Designing a minibinder against a RelE/ParE family toxin

The target, a type II toxin-antitoxin system RelE/ParE family toxin or one domain of it: MIRSFANKQTKNVFLGIREKTVPDHLVTRARAKLDRINYAKELRDLNTPTGNRLERLVGVREERYSIRVSRGWRICFTWKDGDALNVDLNNHYK

The starting binder, of 81 residues: QYPPEDEKKFEKQMKVYLKEAEKLVKNAKSSEEAFFAAADVKFAFKRWLRLNGLGKFVDLIGNGGEFANQLKKYLDEYEKR

Backbone model:
């Protein structure tokens, strides 16, 4: 279950509130992926669909992961005891 | 775009869930509790839509439509008190 968010942007997308900082064309997909994180019982549930490209982030102390929303957009989260913490929908330019 | 019968069922049930959300948000002990109460009502409405053959409406409750705007109104009202 999602237990906390990193920012207001991610909270608003999760609840379905219009968020100017997130492009409208990816809002529905981003929210669907946040819903999948919220319903995941174990981390491996997020390996599907394969387009998630579930990755563990290296160089951090907590078990932090990301899934892909679109080119340039990811959802990052800490996974602890079946919960997702500090959930962050962000645009890391690659 | 939708059959009128389905739109009527959707709108009727949306009002029911919005009344529940308003009540839970008003009774919340913190901004965090208010937020997750609103989120829980949203998920209950999505589940109800799928169980009642109205899954085609699921995207409307989260795309800046009437349901989401009313949830935002309740949360904004919570922050003013």
């Amino acid at each position: 279950m999602i237990r906390s968010f990193a920012n207001k942007q991610t909270k608003n997308v999760f609840l379905g509130i219009r968020e100017k900082t997130v492009p409208d064309h990816l809002v529905t997909r981003a929210r669907a992926k946040l819903d999948r994180i919220n319903y995941a019982k174990e981390l491996r549930d997020l390996n599907t669909p394969t387009g998630n490209r579930l990755e563990r982030l290296v160089g951090v102390r907590e078990e932090r992961y990301s899934i892909r929303v679109s080119r340039g957009w990811r959802i990052c989260f800490t996974w602890k005891d079946g919960d997702a913490l500090n959930v962050d929908l962000n645009n890391h330019y690659k | 775009q939708y059959p009128p019968e389905d739109e009527k069922k959707f709108e009727k049930q949306m009002k029911v869930y919005l009344k529940e959300a308003e009540k839970l948000v008003k009774n919340a002990k913190s901004s965090e509790e208010a937020f997750f109460a609103a989120a829980d009502v949203k998920f209950a409405f999505k589940r109800w839509l799928r169980l009642n053959g109205l899954g085609k409406f699921v995207d409307l409750i989260g795309n800046g439509g009437e349901f989401a705007n009313q949830l935002k109104k309740y949360l904004d009202e919570y922050e003013k008190r």

The site on the target includes the helical residues Lys11, Phe14, Leu15, Val27, Thr28, Arg31, Ala32, Asp35 and Tyr39, and the loop residues Ile2, Arg3, Phe5, Gly16, Ile17 and Arg18. The binder meets it mainly with helix 2, helix 4 and a loop. Every structure and every verdict on binding here comes from computation, not measurement. Each candidate is built from the best design so far, called the reference, and compared with it. Mutations are always in the binder.

Candidate 1. The mutation is lysine 72 to aspartate, in helix 4, where the lysine lies against the target's Ile17. Predicted affinity falls steeply, and the starting design remains the reference. No reliable complex emerges. Lysine's long hydrocarbon stem can cover a nonpolar neighbor, whereas aspartate probably brings its charge too close and offers little packing.

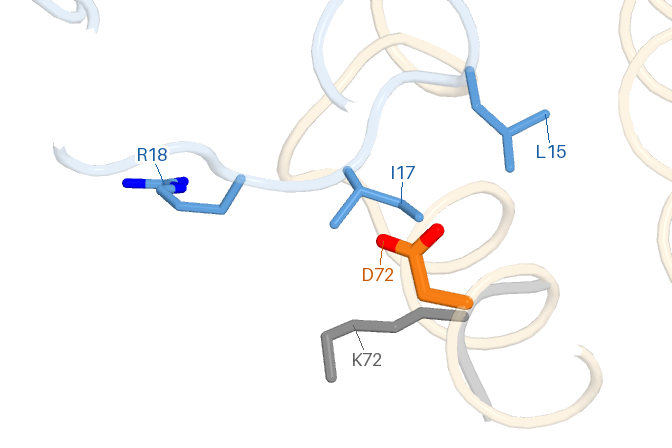
Lysine 72 to aspartate, overlaid on the earlier pose near Leu15, Ile17 and Arg18, with the old side chain gray, the new one orange and target residues blue. The close-ups each come from a single predicted structure, whose polar contacts are dashed; the description keeps to bonds found in a majority of the models.

Candidate 2. Phenylalanine 36, which packs from helix 2 against the target's Arg3 and Phe5, changes to tryptophan. Taken on its own, this appears neutral for predicted binding and is not kept. Tryptophan retains Phe5 and trades Arg3 for Ile2 and Phe14. There seems to be room for a larger ring, but no net reward.

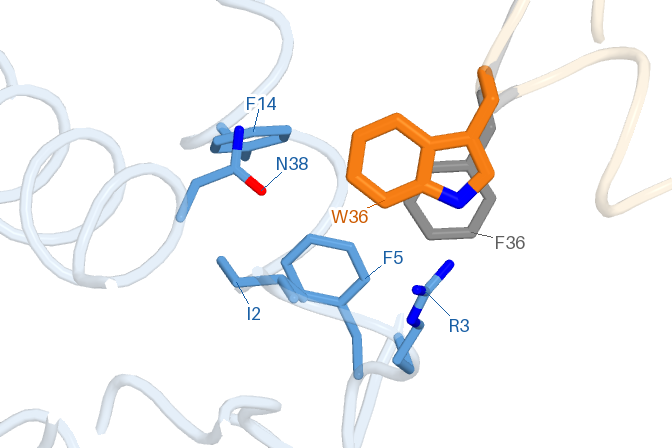
Phenylalanine 36 to tryptophan, with the target's Ile2, Arg3, Phe5 and Phe14.

Candidate 3. Phenylalanine 43 to tyrosine alters a helix 2 ring that touches the target's Phe14, Asp35 and Tyr39. The prediction shows essentially no change from the reference, which stands. Tyrosine preserves the packing and adds a hydrogen bond to Asp35. That bond may only repay the cost of taking both groups out of water.

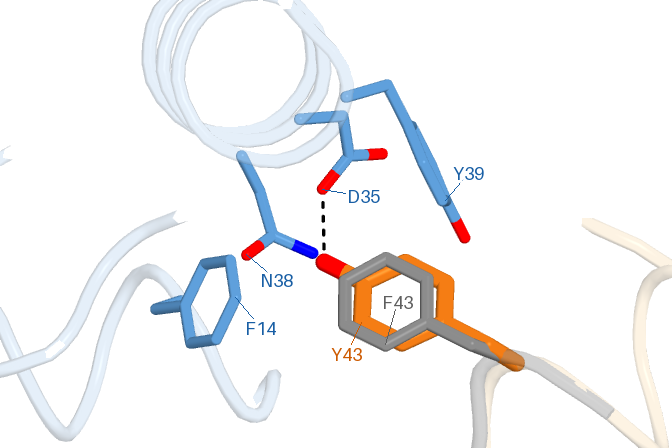
Phenylalanine 43 to tyrosine, with the target's Phe14, Asp35 and Tyr39.

Candidate 4. Phenylalanine 35 to aspartate replaces the helix 2 ring nestled among the target's Phe5, Lys11, Phe14 and Leu15. The binder is now predicted to bind much less readily, and the mutation is dropped. Its position on the target becomes uncertain. Despite the nearby lysine, this patch is largely nonpolar and probably a poor home for a small charged group.

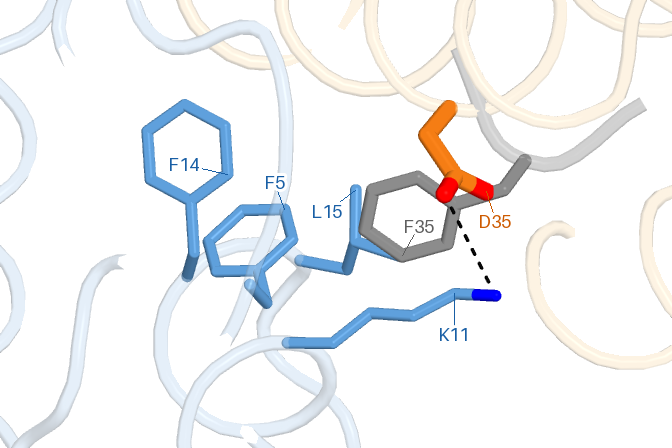
Phenylalanine 35 to aspartate, with the target's Phe5, Lys11, Phe14 and Leu15.

Candidate 5. Lysine 9 changes to alanine, and lysine 42 to arginine. The first, in helix 1, has no lasting contact with the target; the second, in helix 2, hydrogen-bonds to the backbone of its Phe14 and packs against Leu15. According to the calculation, the pair boosts binding greatly, and this becomes the reference. Ala9 stays clear of the target. Arg42 keeps the lysine's contacts, adds a salt bridge to Asp35 and packs against Arg31 despite their like charges. Elsewhere, the binder's Asp40 and Asp59 gain hydrogen bonds to the target's Tyr39 and Thr28, respectively. Arginine's broad tip, able to serve several partners at once, is a plausible cause, but neither mutation is tested alone.

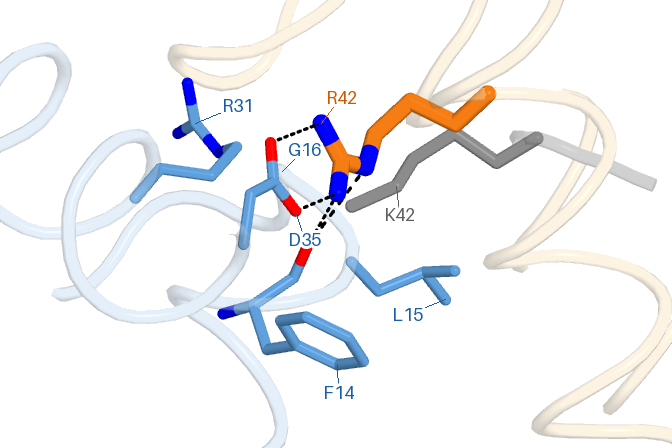
Lysine 42 to arginine, with the target's Phe14, Leu15, Arg31 and Asp35.

Candidate 6. Phenylalanine 35 to asparagine puts a neutral amide in place of the ring against the target's Phe5, Lys11, Phe14 and Leu15. The candidate behaves as a severely compromised binder in the model and is discarded. No dependable pose is found, which suggests that aspartate's charge was not the whole problem.

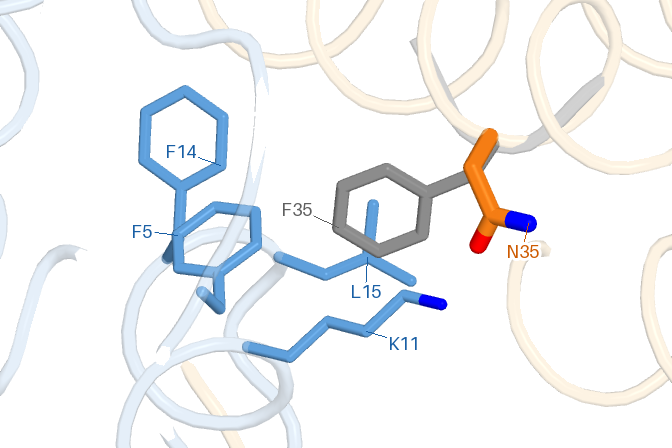
Phenylalanine 35 to asparagine, overlaid on the earlier pose near the target's Phe5, Lys11, Phe14 and Leu15.

Candidate 7. Phenylalanine 35 to aspartate returns, removing the same ring contacts from a design that now carries Ala9 and Arg42. The predicted loss of affinity is large, so the reference stays. The complex is again unresolved; the gains elsewhere apparently cannot make up for this substitution.

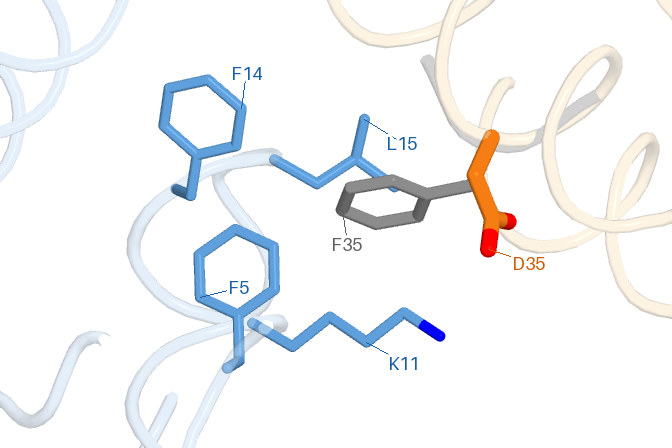
Phenylalanine 35 to aspartate, overlaid on the earlier pose near the target's Phe5, Lys11, Phe14 and Leu15.

Candidate 8. Phenylalanine 35 to methionine offers the same patch around the target's Phe14 and Leu15 a flexible, nonpolar chain. By itself, the mutation appears to disfavor binding strongly in the model, and it is set aside. No convincing pose results. Nonpolar character alone seems insufficient, so the ring's flat, rigid shape may matter.

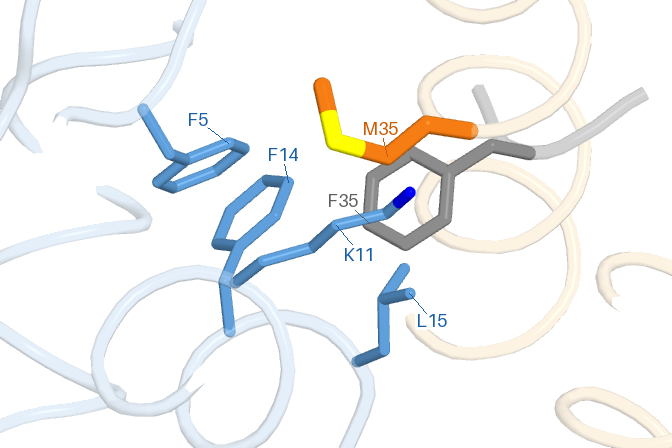
Phenylalanine 35 to methionine, with the target's Phe5, Lys11, Phe14 and Leu15.

Candidate 9. The mutations are arginine 42 to histidine and aspartate 59 to phenylalanine. The arginine engages the target's Phe14, Leu15, Arg31 and Asp35, while the aspartate, in helix 3, touches and hydrogen-bonds to Thr28. The prediction is a major regression from the reference, and neither is kept. His42 still packs against Leu15 and hydrogen-bonds to its backbone and to Arg31, but the salt bridge is gone. Phe59 makes no steady contact. The binder's Phe36 also loses the target's Phe14, its Asp40 loses Tyr39, and its Lys46 comes near the like-charged Arg31. A disrupted polar network is the likely cause, though the blame cannot be divided.

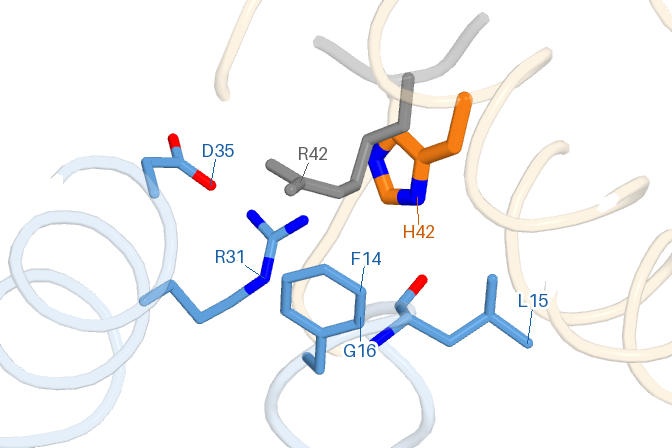
Arginine 42 to histidine, with the target's Phe14, Leu15, Arg31 and Asp35.

Candidate 10. Phenylalanine 36 to leucine replaces a ring that now lies against the target's Ile2, Phe5 and Phe14. The binder is expected to bind far less readily, and phenylalanine stays. Leucine only grazes Ile2. Since tryptophan was tolerated earlier, the position probably needs the reach of a large aromatic side chain.

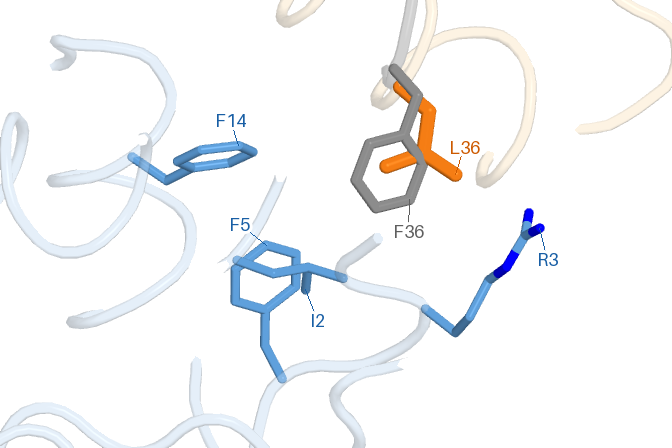
Phenylalanine 36 to leucine, with the target's Ile2, Arg3, Phe5 and Phe14.

Candidate 11. Asparagine 63 changes to glutamine in the binder's loop. The asparagine's backbone hydrogen-bonds to the target's Gly16 and Arg18, and the residue also touches Val27 and hydrogen-bonds to Thr28 and Arg31. The calculation indicates badly compromised binding, so the reference is unchanged. Glutamine keeps only the Gly16 and Val27 contacts, and the binder's Asp59 loses its bond to Thr28. One extra methylene probably carries the amide past its partners.

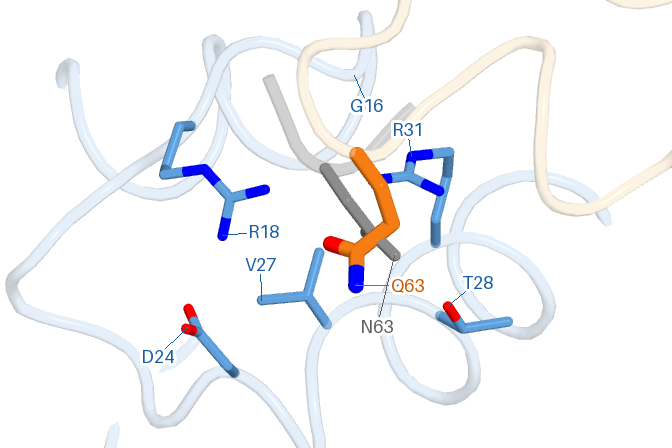
Asparagine 63 to glutamine, with the target's Gly16, Arg18, Val27, Thr28 and Arg31.

Candidate 12. Alanine 39 and arginine 42, both in helix 2, each change to isoleucine. The alanine sits against the target's Phe14, and the arginine links that residue's backbone to Asp35. The candidate is modelled as a much poorer binder and is not retained. It has no well-defined pose. Crowding at 39, lost polar bonds at 42, or both could be responsible.

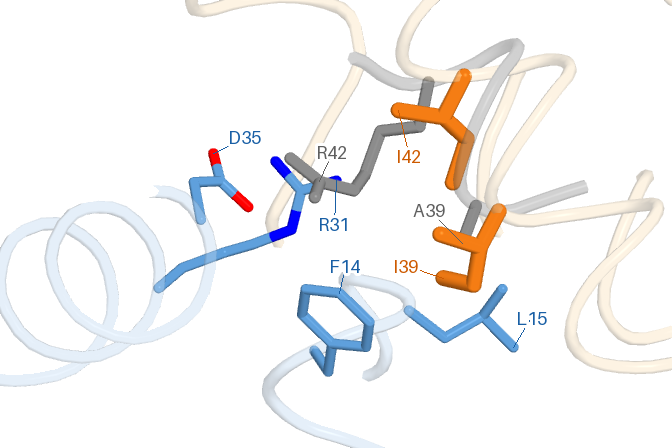
Alanine 39 to isoleucine and arginine 42 to isoleucine, with the target's Phe14, Leu15, Arg31 and Asp35.

Candidate 13. Phenylalanine 36 to tyrosine accompanies arginine 42 to valine. The ring touches the target's Ile2, Phe5 and Phe14, and the arginine bonds to Phe14 and Asp35. Predicted affinity drops sharply, and both mutations are discarded. No trustworthy complex forms in the model. Valine cannot make arginine's side-chain bonds, which may be explanation enough, so tyrosine's own effect remains unknown.

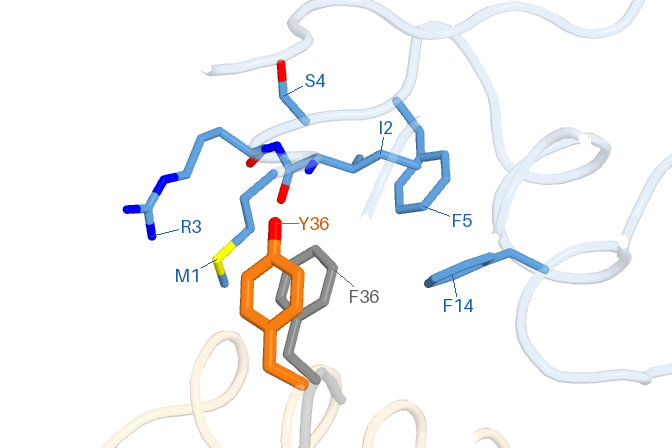
Phenylalanine 36 to tyrosine, overlaid on the earlier pose near the target's Ile2, Arg3, Phe5 and Phe14.

Candidate 14. Asparagine 63 to glycine removes the loop side chain that lies among the target's Val27, Thr28 and Arg31. Taken alone, it is predicted to disfavor binding heavily and is not kept. The binder cannot be placed with confidence. Glycine lacks the amide and may loosen the loop; together with the glutamine result, this suggests a need for an amide at just the right distance.

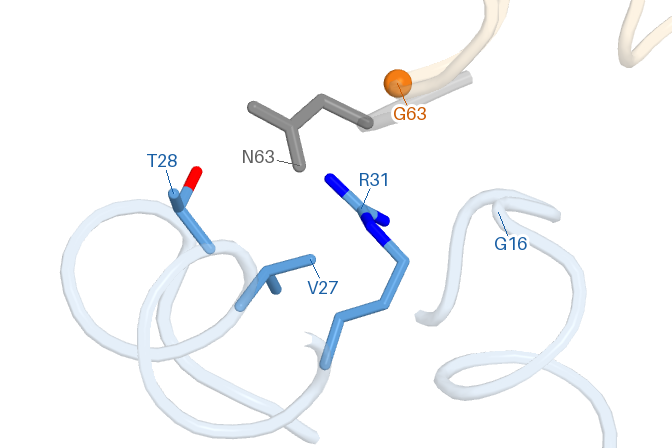
Asparagine 63 to glycine, with the target's Gly16, Val27, Thr28 and Arg31.

Candidate 15. Phenylalanine 35 to leucine presents a branched, nonpolar side chain where the ring meets the target's Phe5, Lys11, Phe14 and Leu15. Computed binding falls far behind the reference, which stands. Once more no reliable pose appears. Like methionine, leucine seems unable to reproduce the ring's broad packing surface.

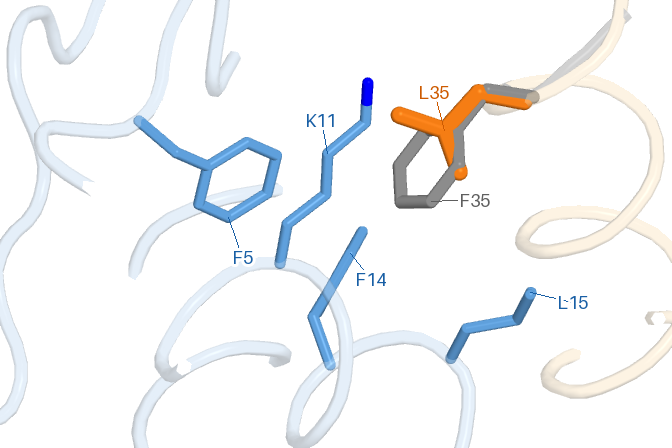
Phenylalanine 35 to leucine, overlaid on the earlier pose near the target's Phe5, Lys11, Phe14 and Leu15.

Candidate 16. Alanine 68, which rests on the target's Gly16 from helix 4, changes to arginine. The binder is now predicted to engage the target much less readily, and alanine stays. The arrangement of the two proteins becomes uncertain. Alanine against glycine implies a close approach, probably with no space for a long, charged side chain.

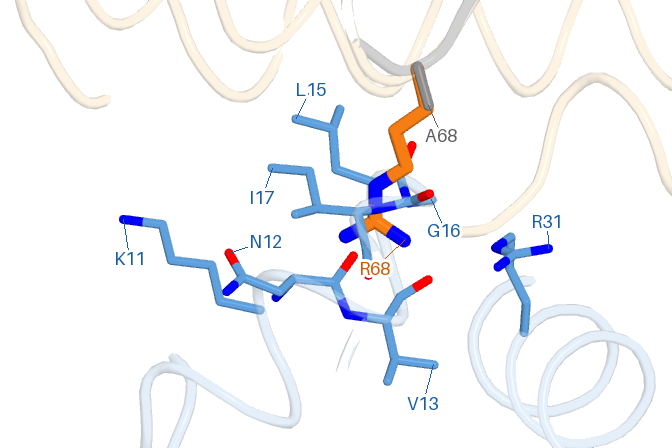
Alanine 68 to arginine, overlaid on the earlier pose near the target's Leu15, Gly16, Ile17 and Arg31.

Candidate 17. Aspartate 40 to lysine reverses the charge of a helix 2 residue that hydrogen-bonds to the target's Tyr39. By the calculation, this boosts binding, and the candidate becomes the reference. Lys40 only brushes Tyr39, so the hydrogen bond seems dispensable. The contacts do not explain the gain.

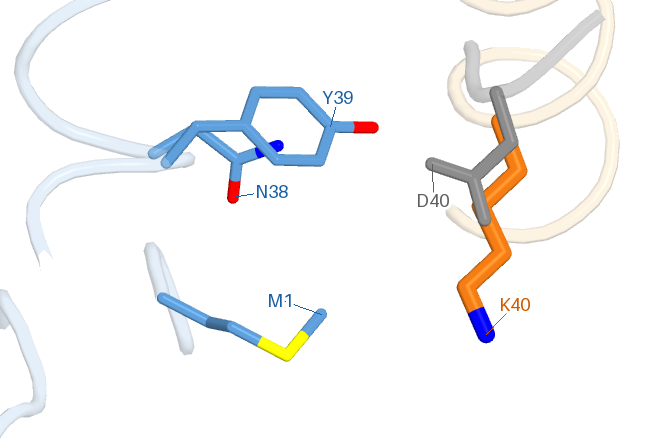
Aspartate 40 to lysine, with the target's Met1, Asn38 and Tyr39.

Candidate 18. Phenylalanine 35 changes to alanine, and phenylalanine 43 to serine. The first ring fills the patch around the target's Phe14 and Leu15, and the second lies against Asp35 and Tyr39. In the model the candidate behaves as a far weaker binder, and it is dropped. No credible pose remains. Given the earlier results, the change at 35 could account for this, leaving the cost of serine undetermined.

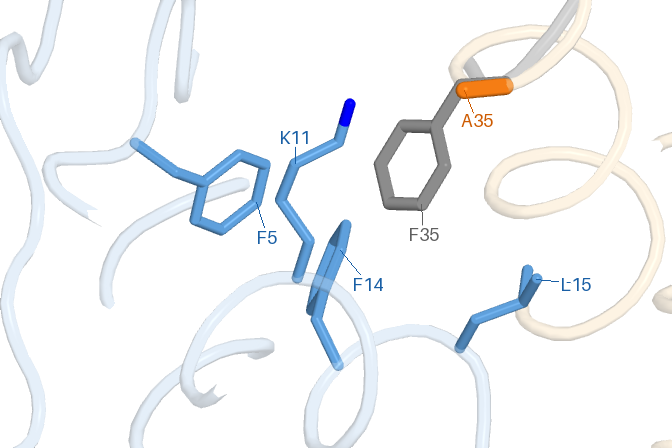
Phenylalanine 35 to alanine, overlaid on the earlier pose near the target's Phe5, Lys11, Phe14 and Leu15.

Candidate 19. Arginine 50 to leucine alters a helix 2 residue with no sustained target contact. Predicted affinity rises, and the candidate becomes the reference. Leucine makes no steady contact either, so the interface offers no explanation. An effect on the binder's own helix packing or overall charge is possible.

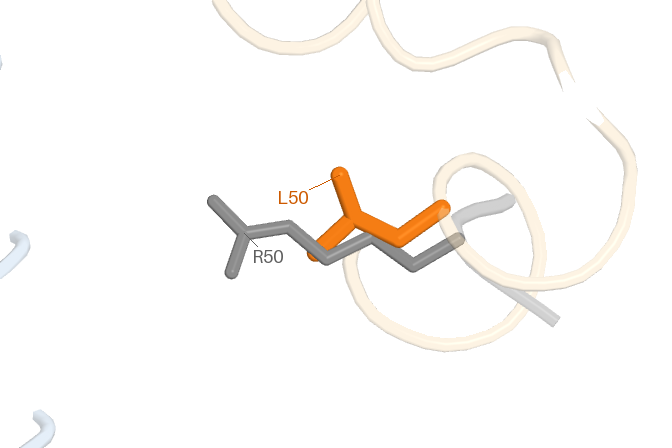
Arginine 50 to leucine, with no target residue near enough to be drawn.

The best design overall is candidate 19, which carries lysine 9 to alanine, aspartate 40 to lysine, lysine 42 to arginine and arginine 50 to leucine. It is predicted to bind far better than the starting design, and its interface is modelled with confidence.

Its sequence: QYPPEDEKAFEKQMKVYLKEAEKLVKNAKSSEEAFFAAAKVRFAFKRWLLLNGLGKFVDLIGNGGEFANQLKKYLDEYEKR

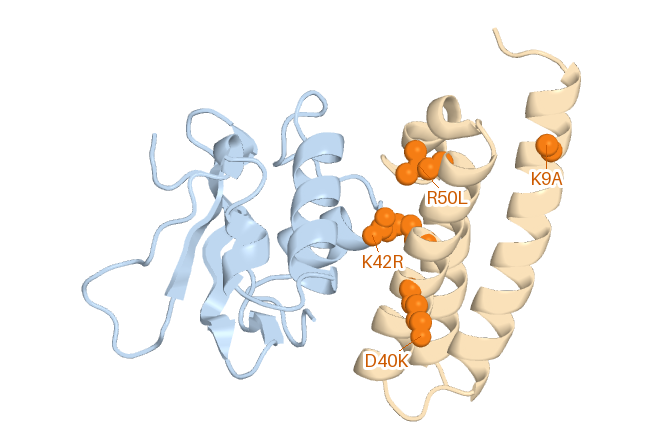
The final complex, with the target pale blue, the binder pale orange and the side chains that differ from the start shown as orange spheres.

Against this target, the predictions favor a row of aromatic rings on the binder's helix 2. Position 35 calls for phenylalanine against the target's Phe5, Lys11, Phe14 and Leu15, since polar and aliphatic replacements alike fare badly. Position 36 accepts phenylalanine or tryptophan beside the target's Phe5, and position 43 accepts phenylalanine or tyrosine against its Asp35 and Tyr39.

Polar contacts complete the interface. The favored design has arginine at 42, joining the target's Phe14 backbone to Asp35, although that choice is only ever tested alongside other mutations. The binder's Lys46 also pairs with Asp35, and its Asp59 bonds to Thr28. Position 63 favors asparagine for the target's Thr28 and Arg31, while the binder's backbone at 63 and 64 bonds to Gly16. Helix 4 does best with a small residue at 68 and long hydrocarbon portions at Leu71 and Lys72, which cover the target's Leu15 and Ile17; Leu71 itself is untested.

The predictions argue against losing the ring at 35 or 36, lengthening or removing the amide at 63, placing arginine at 68 or placing aspartate at 72. Less certainly, they discourage bulk at 39 and short side chains at 42. They also favor lysine at 40 and leucine at 50, so positions with little or no target contact are worth exploring while the central contacts are held fixed.